The target was a STAS/SEC14 domain-containing protein from Brevundimonas.

Target sequence: MRYEIDEANRVLMLDLVSAGSADRVLKATVDLITHRPELCSWDWIVECEPMTDDATVQHLAKLAEAWGPPPPVEAVTVFVTHDRMLHLWARVLDFQFVRRKHFIERDIDIARRFVARRQSARIAKMNGK

Starting minibinder sequence: MSEIEEEARMLELSRKTVEEAIKEVKENNKEVAELFEKYKEEIKNAKNPLEKVAELLKERFGELSPEEAVFYTAAGFLLAQGGLKLFDQ

The predicted pose of the binder on its target:
Amino acid sequence: MRYEIDEANRVLMLDLVSAGSADRVLKATVDLITHRPELCSWDWIVECEPMTDDATVQHLAKLAEAWGPPPPVEAVTVFVTHDRMLHLWARVLDFQFVRRKHFIERDIDIARRFVARRQSARIAKMNGK
Amino acid sequence: MSEIEEEARMLELSRKTVEEAIKEVKENNKEVAELFEKYKEEIKNAKNPLEKVAELLKERFGELSPEEAVFYTAAGFLLAQGGLKLFDQ
């Protein structure tokens, strides 16, 4: 798993392609949010293509156990994938992670623009606009 | 306005996918649909509802293929939470 932390925009970018297994994705993700717990309140862009398909409910339960408190402002995760099964699981994740909405896009550039627009709207709202 | 419209578009594919999954379970695997309806409240009230769904599937049907387990666990969880009514906010 590779990651890039955009400190200026408070966006975590994950690339799961290099991980090889769901166990490695889980371990690396848990290690990351344990070291940087504030990332749990940031917006995430997650590239999952091609994706390991060995993820289980136990992987999700362990991630949720390690997850930080709900974000003070609704956060988003955008999965970049062609896998239609993640549309189903995105709705499950909305229940598992309070105040975090999960979206699916096929294109990393569309995902980046969506997150950027949402952050701009969030900032404008905070400034009374 | 733009943010709300983009969110609605992105969610439309999700709604159709969930709709198709629920329809497939109800039409093509009535035993699974009946299982989740029977244990709906137990699932909702469990400490970990997803683990409860996976446990019920394993107890009733034995070991599923990884693809079947992933699909029916997600579909069963969403059926217990209200199915397509989740989109009727």

All structures and effects on binding described here were predicted by computation, and none was measured in a laboratory.

## Thr17Ala

In the binder's first helix, Thr17 rested against target His87. Its replacement by alanine was predicted to stabilize the complex greatly, and the variant became the running best. Ala17 touched both His87 and Leu88 of the target, while binder Ser14 gained a hydrogen bond to the His87 backbone and contact with target Arg91. Alanine favors helices and lacks threonine's branching, so it probably let this helix seat more closely.

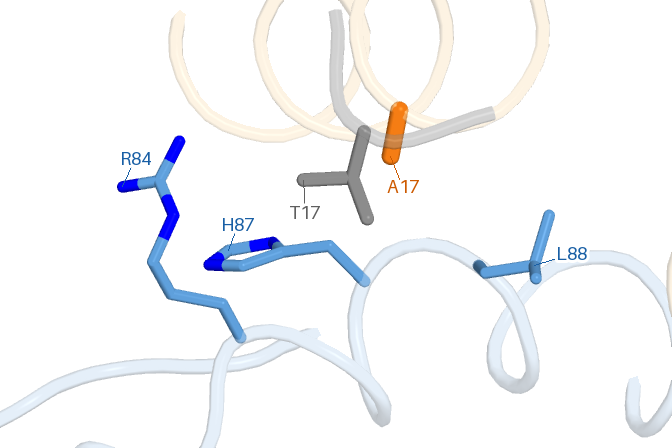
Thr17Ala beside target Arg84, His87 and Leu88, with the old side chain in gray, the new one in orange and target residues in blue. The close-ups each come from a single predicted structure, whose polar contacts are dashed; the description keeps to bonds found in a majority of the models.

## Ala17Ser + Phe71Val

This variant altered Ala17, which touched target His87 and Leu88, and Phe71 of the fourth helix, which lay against target Met85 and Leu88. The pair was predicted to destabilize the complex and was dropped. Ser17 retained only Leu88, Val71 retained only Met85, and binder Leu78 exchanged Leu88 for target Phe95. Poorer coverage of Leu88 was a plausible cause, although neither replacement was tested alone.

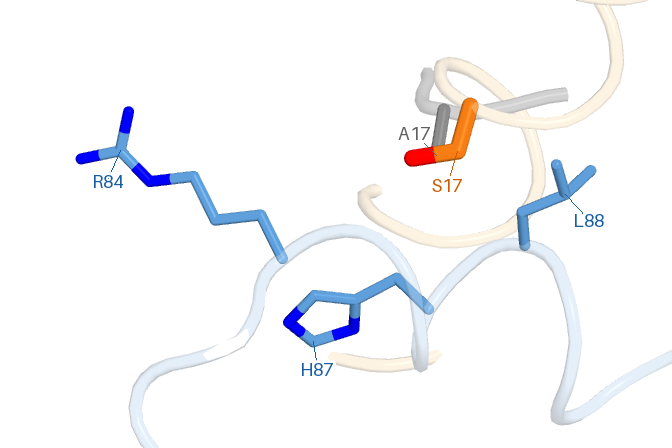
Ala17Ser with target Arg84, His87 and Leu88.

## Ser2Tyr + Leu78Ile

Binder Ser2, in the opening loop, only grazed target Arg117, whereas Leu78 in the fourth helix met target Leu88, Arg91 and Val92. Introducing tyrosine and isoleucine, respectively, was predicted to destabilize the complex, so the running best stood. Tyr2 remained marginal, and Ile78 no longer reached Val92. Isoleucine branches nearer the backbone than leucine and may have fitted this patch less well, though a contribution from tyrosine could not be excluded.

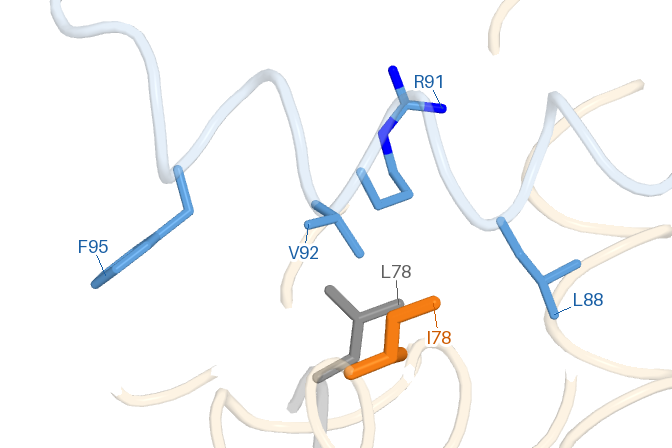
Leu78Ile among target Leu88, Arg91, Val92 and Phe95.

## Leu13Glu + Gly62Pro

Leu13 of the first helix, which leaned on target His87, became glutamate, and Gly62, a loop residue without lasting target contact, became proline. Together they were predicted to stabilize the complex, and both were carried forward. Glu13 stayed against His87 and formed a salt bridge with target Arg106, while Pro62 remained off the interface. Charge pairing or a stiffer loop might have supplied the benefit, but their effects could not be separated.

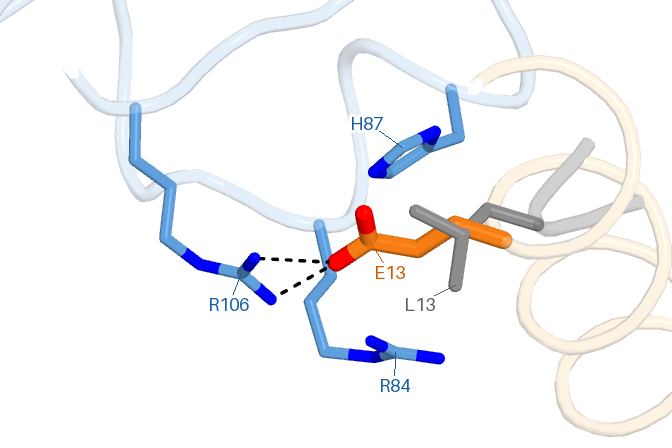
Leu13Glu near target Arg84, His87 and Arg106.

## Glu6Met

Early in the first helix, Glu6 touched target Phe114 and made a salt bridge with target Arg117. Methionine here was predicted to stabilize the complex and joined the running best. Met6 lay against target Ile110, Arg113 and Phe114, and the backbone of binder Met1 hydrogen-bonded to Arg117, although the bridge from Glu13 to target Arg106 disappeared. Broader nonpolar contact apparently outweighed the lost ion pairs, which often contribute little when exposed to water.

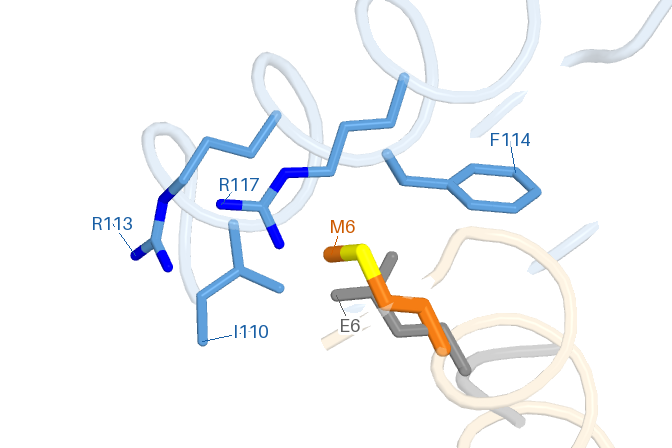
Glu6Met with target Ile110, Arg113, Phe114 and Arg117.

## Ala17Tyr + Ala21Tyr

Tyrosines replaced Ala17 and Ala21, which sat on successive turns of the first helix and touched target His87 and Leu88, respectively. The variant was predicted to destabilize the complex and was set aside. Both rings reached target Arg84, and Tyr21 also met target Met85, but binder Glu20 lost its salt bridge to Arg84. The added bulk may have crowded a closely fitting surface, despite creating new contacts.

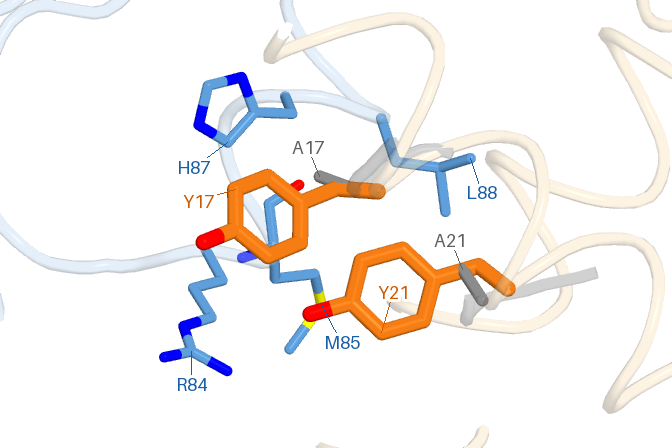
Ala17Tyr + Ala21Tyr beside target Arg84, Met85, His87 and Leu88.

## Met6Arg

Binder Met6, in contact with target Ile110, Arg113 and Phe114, was next changed to arginine. The prediction was a destabilized complex, and methionine stayed. Of those partners Arg6 kept only Phe114, and its positive charge lay near target Arg117, which lost its hydrogen bond to the binder's Met1 backbone. Repulsion and reduced nonpolar contact probably both counted against it.

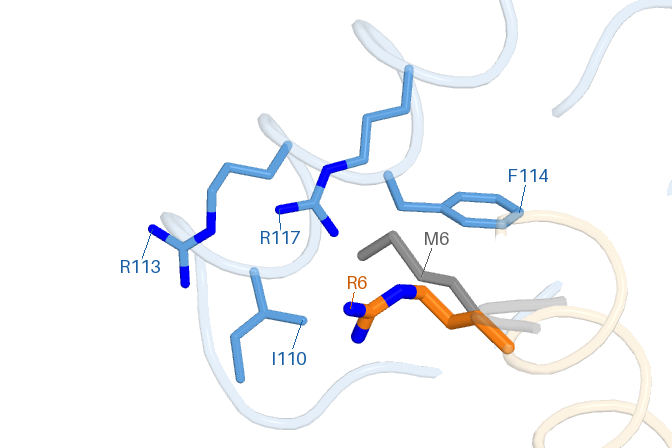
Met6Arg with target Ile110, Arg113, Phe114 and Arg117.

## Ser14Thr

Midway along the first helix, Ser14 touched target His87 and hydrogen-bonded to both it and target Arg91. Threonine was predicted to leave the stability of the complex about the same and was not adopted. Thr14 preserved the His87 interactions but lost the bond to Arg91, which instead bonded to the backbone of binder Leu86. The exchange may have been roughly even.

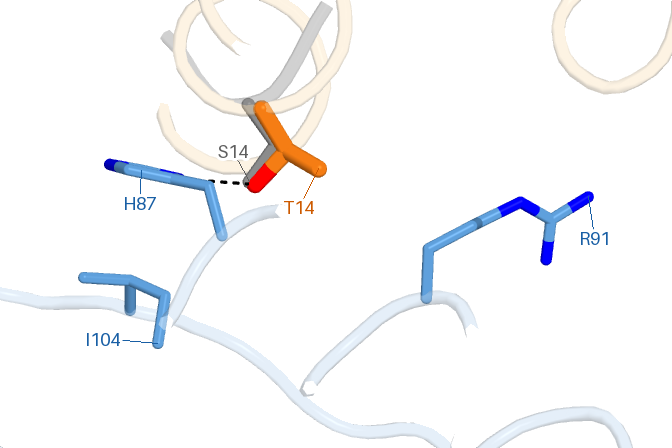
Ser14Thr near target His87, Arg91 and Ile104.

## Ala74Leu

From the fourth helix, Ala74 contacted target Leu88 and Trp89. Enlarging it to leucine was predicted to stabilize the complex, giving a new running best. Leu74 kept both partners and extended to target Val92. Binder Val18 lost contact with Leu88, as did binder Leu50 with Trp89, which suggested that Leu74 filled this hydrophobic patch well enough to compensate.

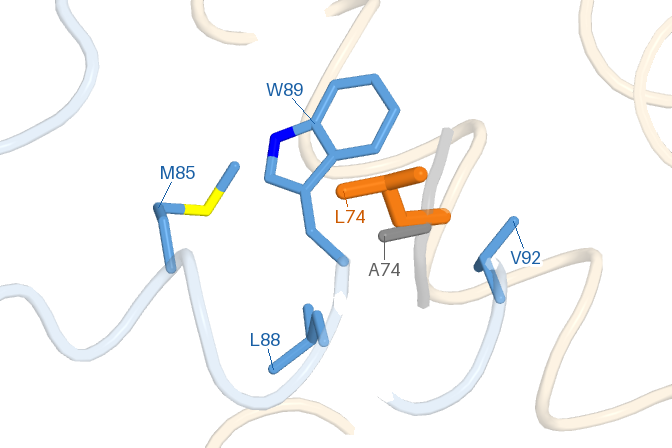
Ala74Leu among target Met85, Leu88, Trp89 and Val92.

## Glu7Leu

In the running best, Glu7 of the first helix lay against target Phe103 and Phe114. Leucine in its place was predicted to destabilize the complex and was not kept. Leu7 touched the same rings, and binder Met6 added contact with target Arg117. These contacts did not explain the result, but aromatic neighbors were evidently no guarantee that a nonpolar replacement would help.

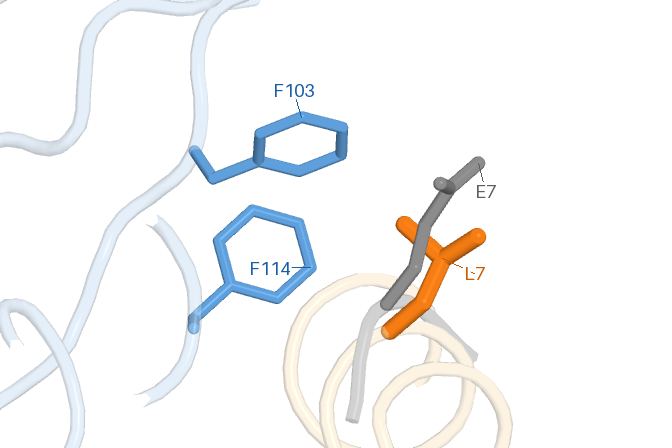
Glu7Leu beside target Phe103 and Phe114.

## Met10Glu

One helical turn farther on, binder Met10 also rested on target Phe103 and Phe114. Glutamate was predicted to destabilize the complex, leaving the running best unchanged. Glu10 kept Phe103, formed a salt bridge with target Arg91, and touched target Ile104 while hydrogen-bonding to its backbone. However, Phe114 lost contact with binder positions 3, 7 and 10. The new polar bonds probably could not repay both that loss and the cost of stripping water from a carboxylate.

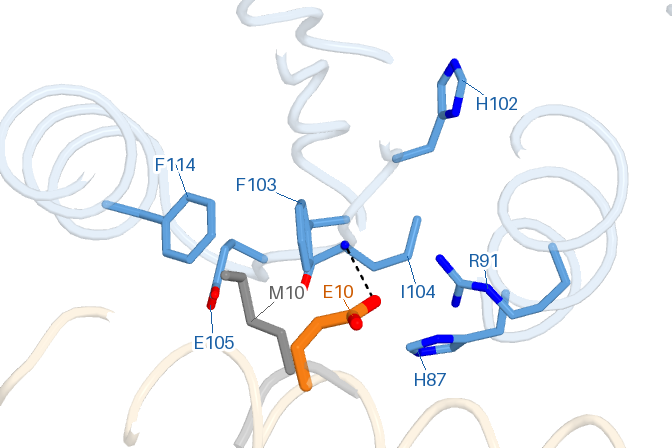
Met10Glu with target residues including Arg91, Phe103, Ile104 and Phe114.

## Ala17Glu + Gln81Ile

Glutamate replaced Ala17, which touched target His87, and isoleucine replaced Gln81 of the fourth helix, which touched target Phe95. This combination was predicted to destabilize the complex and was discarded. Both contacts survived, and Glu17 added a salt bridge to target Arg84, so the contacts offered no clear cause. A preference for alanine at position 17 would fit the earlier variants, but Ile81 could also have been responsible.

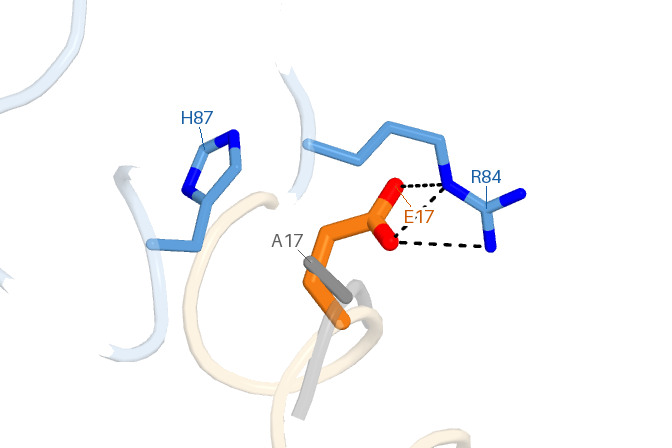
Ala17Glu near target Arg84 and His87.

## Glu51Asp

Glu51, in the binder's third helix, merely brushed target Val57. Shortening it to aspartate was predicted neither to stabilize nor to destabilize the complex appreciably, and glutamate was retained. Asp51 had no persistent target partner. A replacement that preserved charge at the edge of the interface presumably had little to disturb.

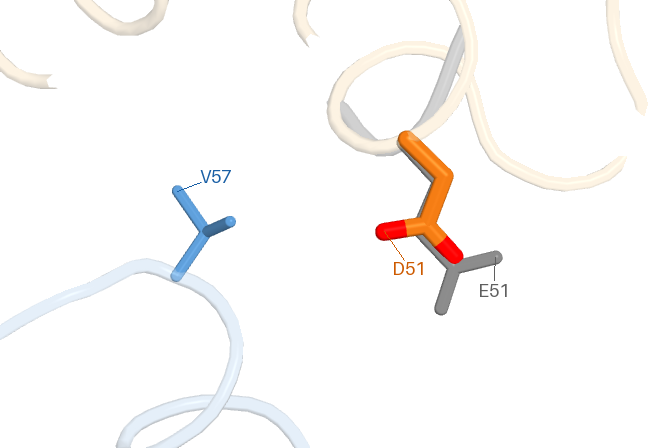
Glu51Asp and target Val57.

## Met10Val + Leu74Trp

This variant shortened binder Met10, which contacted target Phe103 and Phe114, and enlarged binder Leu74, which contacted target Leu88, Trp89 and Val92. It was predicted to destabilize the complex severely and was not carried forward. The binder could not be placed reliably, so no new contacts could be assigned. Valine may have left a gap, or tryptophan may have overfilled its site, or both.

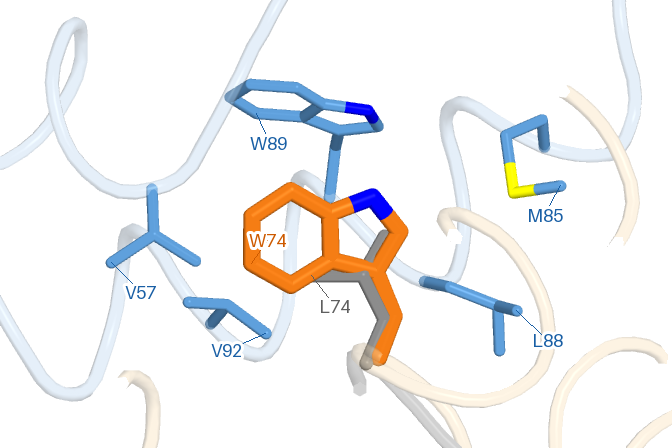
Leu74Trp with target Val57, Met85, Leu88, Trp89 and Val92.

## Met6Tyr

By this stage, binder Met6 lay against target Arg113 and Phe114. Tyrosine at this position was predicted to destabilize the complex, and methionine again remained. Tyr6 touched only Phe114, while binder Glu3 lost its packing against Phe114 and target Arg117. Although Glu3 and Glu7 gained salt bridges to target Arg118, the rigid ring probably followed this surface less closely than flexible methionine had.

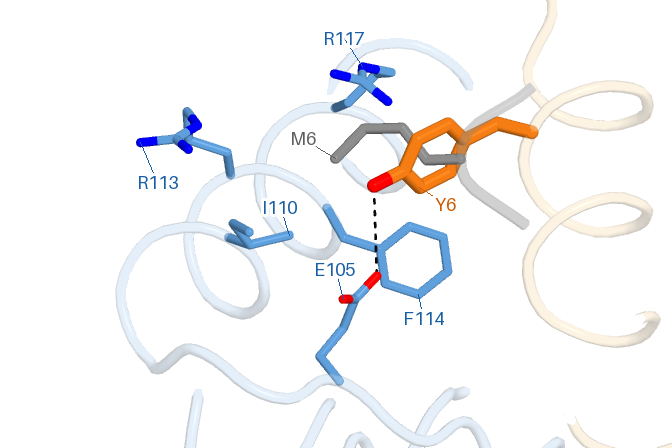
Met6Tyr near target Glu105, Ile110, Arg113, Phe114 and Arg117.

## Glu7Phe

Phenylalanine replaced binder Glu7 alongside target Phe103 and Phe114. A large destabilization of the complex was predicted, and the running best was kept. Phe7 touched both rings and reached target Val76, but packing was lost between binder Glu3 and target Arg117 and between binder Ser14 and target His87. Accommodating the ring may have shifted the first helix, with costs on either side of the replacement.

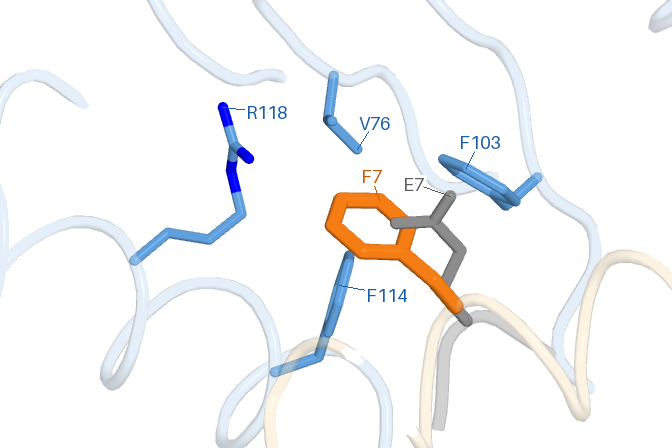
Glu7Phe among target Val76, Phe103, Phe114 and Arg118.

## Met1Tyr + Glu20Trp

Binder Met1, whose backbone hydrogen-bonded to target Arg117, became tyrosine, and Glu20 of the first helix, salt-bridged to target Arg84, became tryptophan. The predicted stability of the complex was essentially unchanged, and neither replacement was retained. Tyr1 preserved the backbone bond, which needed no particular side chain. Trp20 lay against Arg84, perhaps making up for the lost ion pair, although opposing effects of the two replacements remained possible.

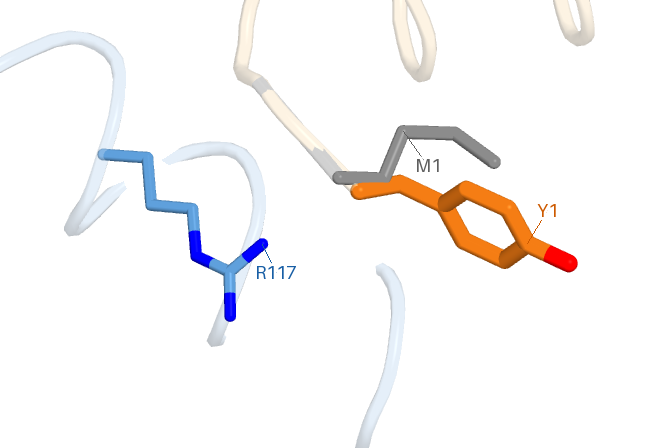
Met1Tyr beside target Arg117.

## Glu7Asp

Aspartate preserved the charge of binder Glu7 while shortening the chain that touched target Phe103 and Phe114. The replacement was predicted to destabilize the complex and was rejected. Asp7 kept Phe103 and formed salt bridges with target Lys101 and Arg118, but both it and binder Glu3 lost Phe114. Taken with the leucine and phenylalanine variants, this suggested that the site suited glutamate's combination of reach, slender shape and polar tip.

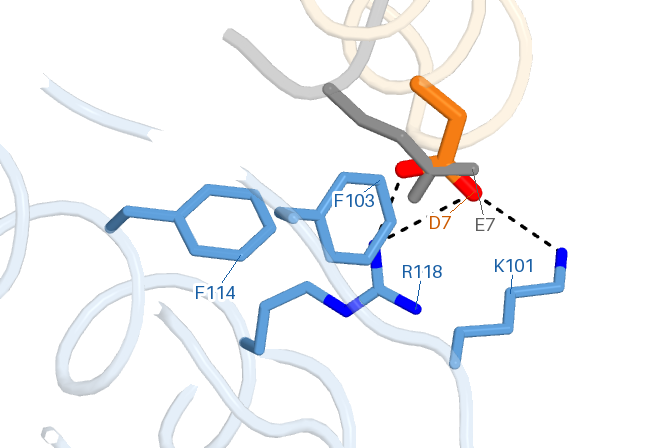
Glu7Asp with target Lys101, Phe103, Phe114 and Arg118.

## The best design and the target's preferences

The best design overall carried Glu6Met + Leu13Glu + Thr17Ala + Gly62Pro + Ala74Leu. Together these replacements were predicted to stabilize the complex greatly relative to the start, and the interface was modelled with confidence.

Final sequence: MSEIEMEARMLEESRKAVEEAIKEVKENNKEVAELFEKYKEEIKNAKNPLEKVAELLKERFPELSPEEAVFYTLAGFLLAQGGLKLFDQ

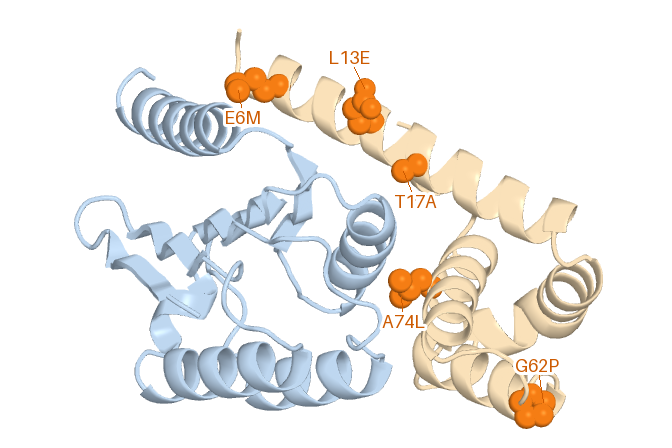
The whole final complex, with the target in pale blue, the binder in pale orange and side chains that differ from the start as orange spheres.

The predictions favored an interface carried by the binder's first and fourth helices. On the first, flexible methionines at positions 6 and 10, together with glutamate at 7, covered the region around target Phe103 and Phe114. A small hydroxyl-bearing residue at 14 and alanine at 17 suited target His87. On the fourth helix, leucine at 74 fitted target Leu88, Trp89 and Val92, flanked by binder Phe71, Phe77 and Leu78 along a hydrophobic surface running from target Met85 to Phe95. Binder Glu13 and Pro62 were supported only as a pair, while positions 1, 20 and 51 tolerated the replacements tried.

The predictions argued against arginine or tyrosine at binder position 6, leucine, aspartate and especially phenylalanine at 7, and glutamate at 10. Evidence from paired replacements also discouraged enlarging positions 17 and 21, placing β-branched residues at 71 or 78, and combining valine at 10 with tryptophan at 74. Overall, they favored closely fitted nonpolar contact, particularly with target Phe114, over additional salt bridges gained at its expense.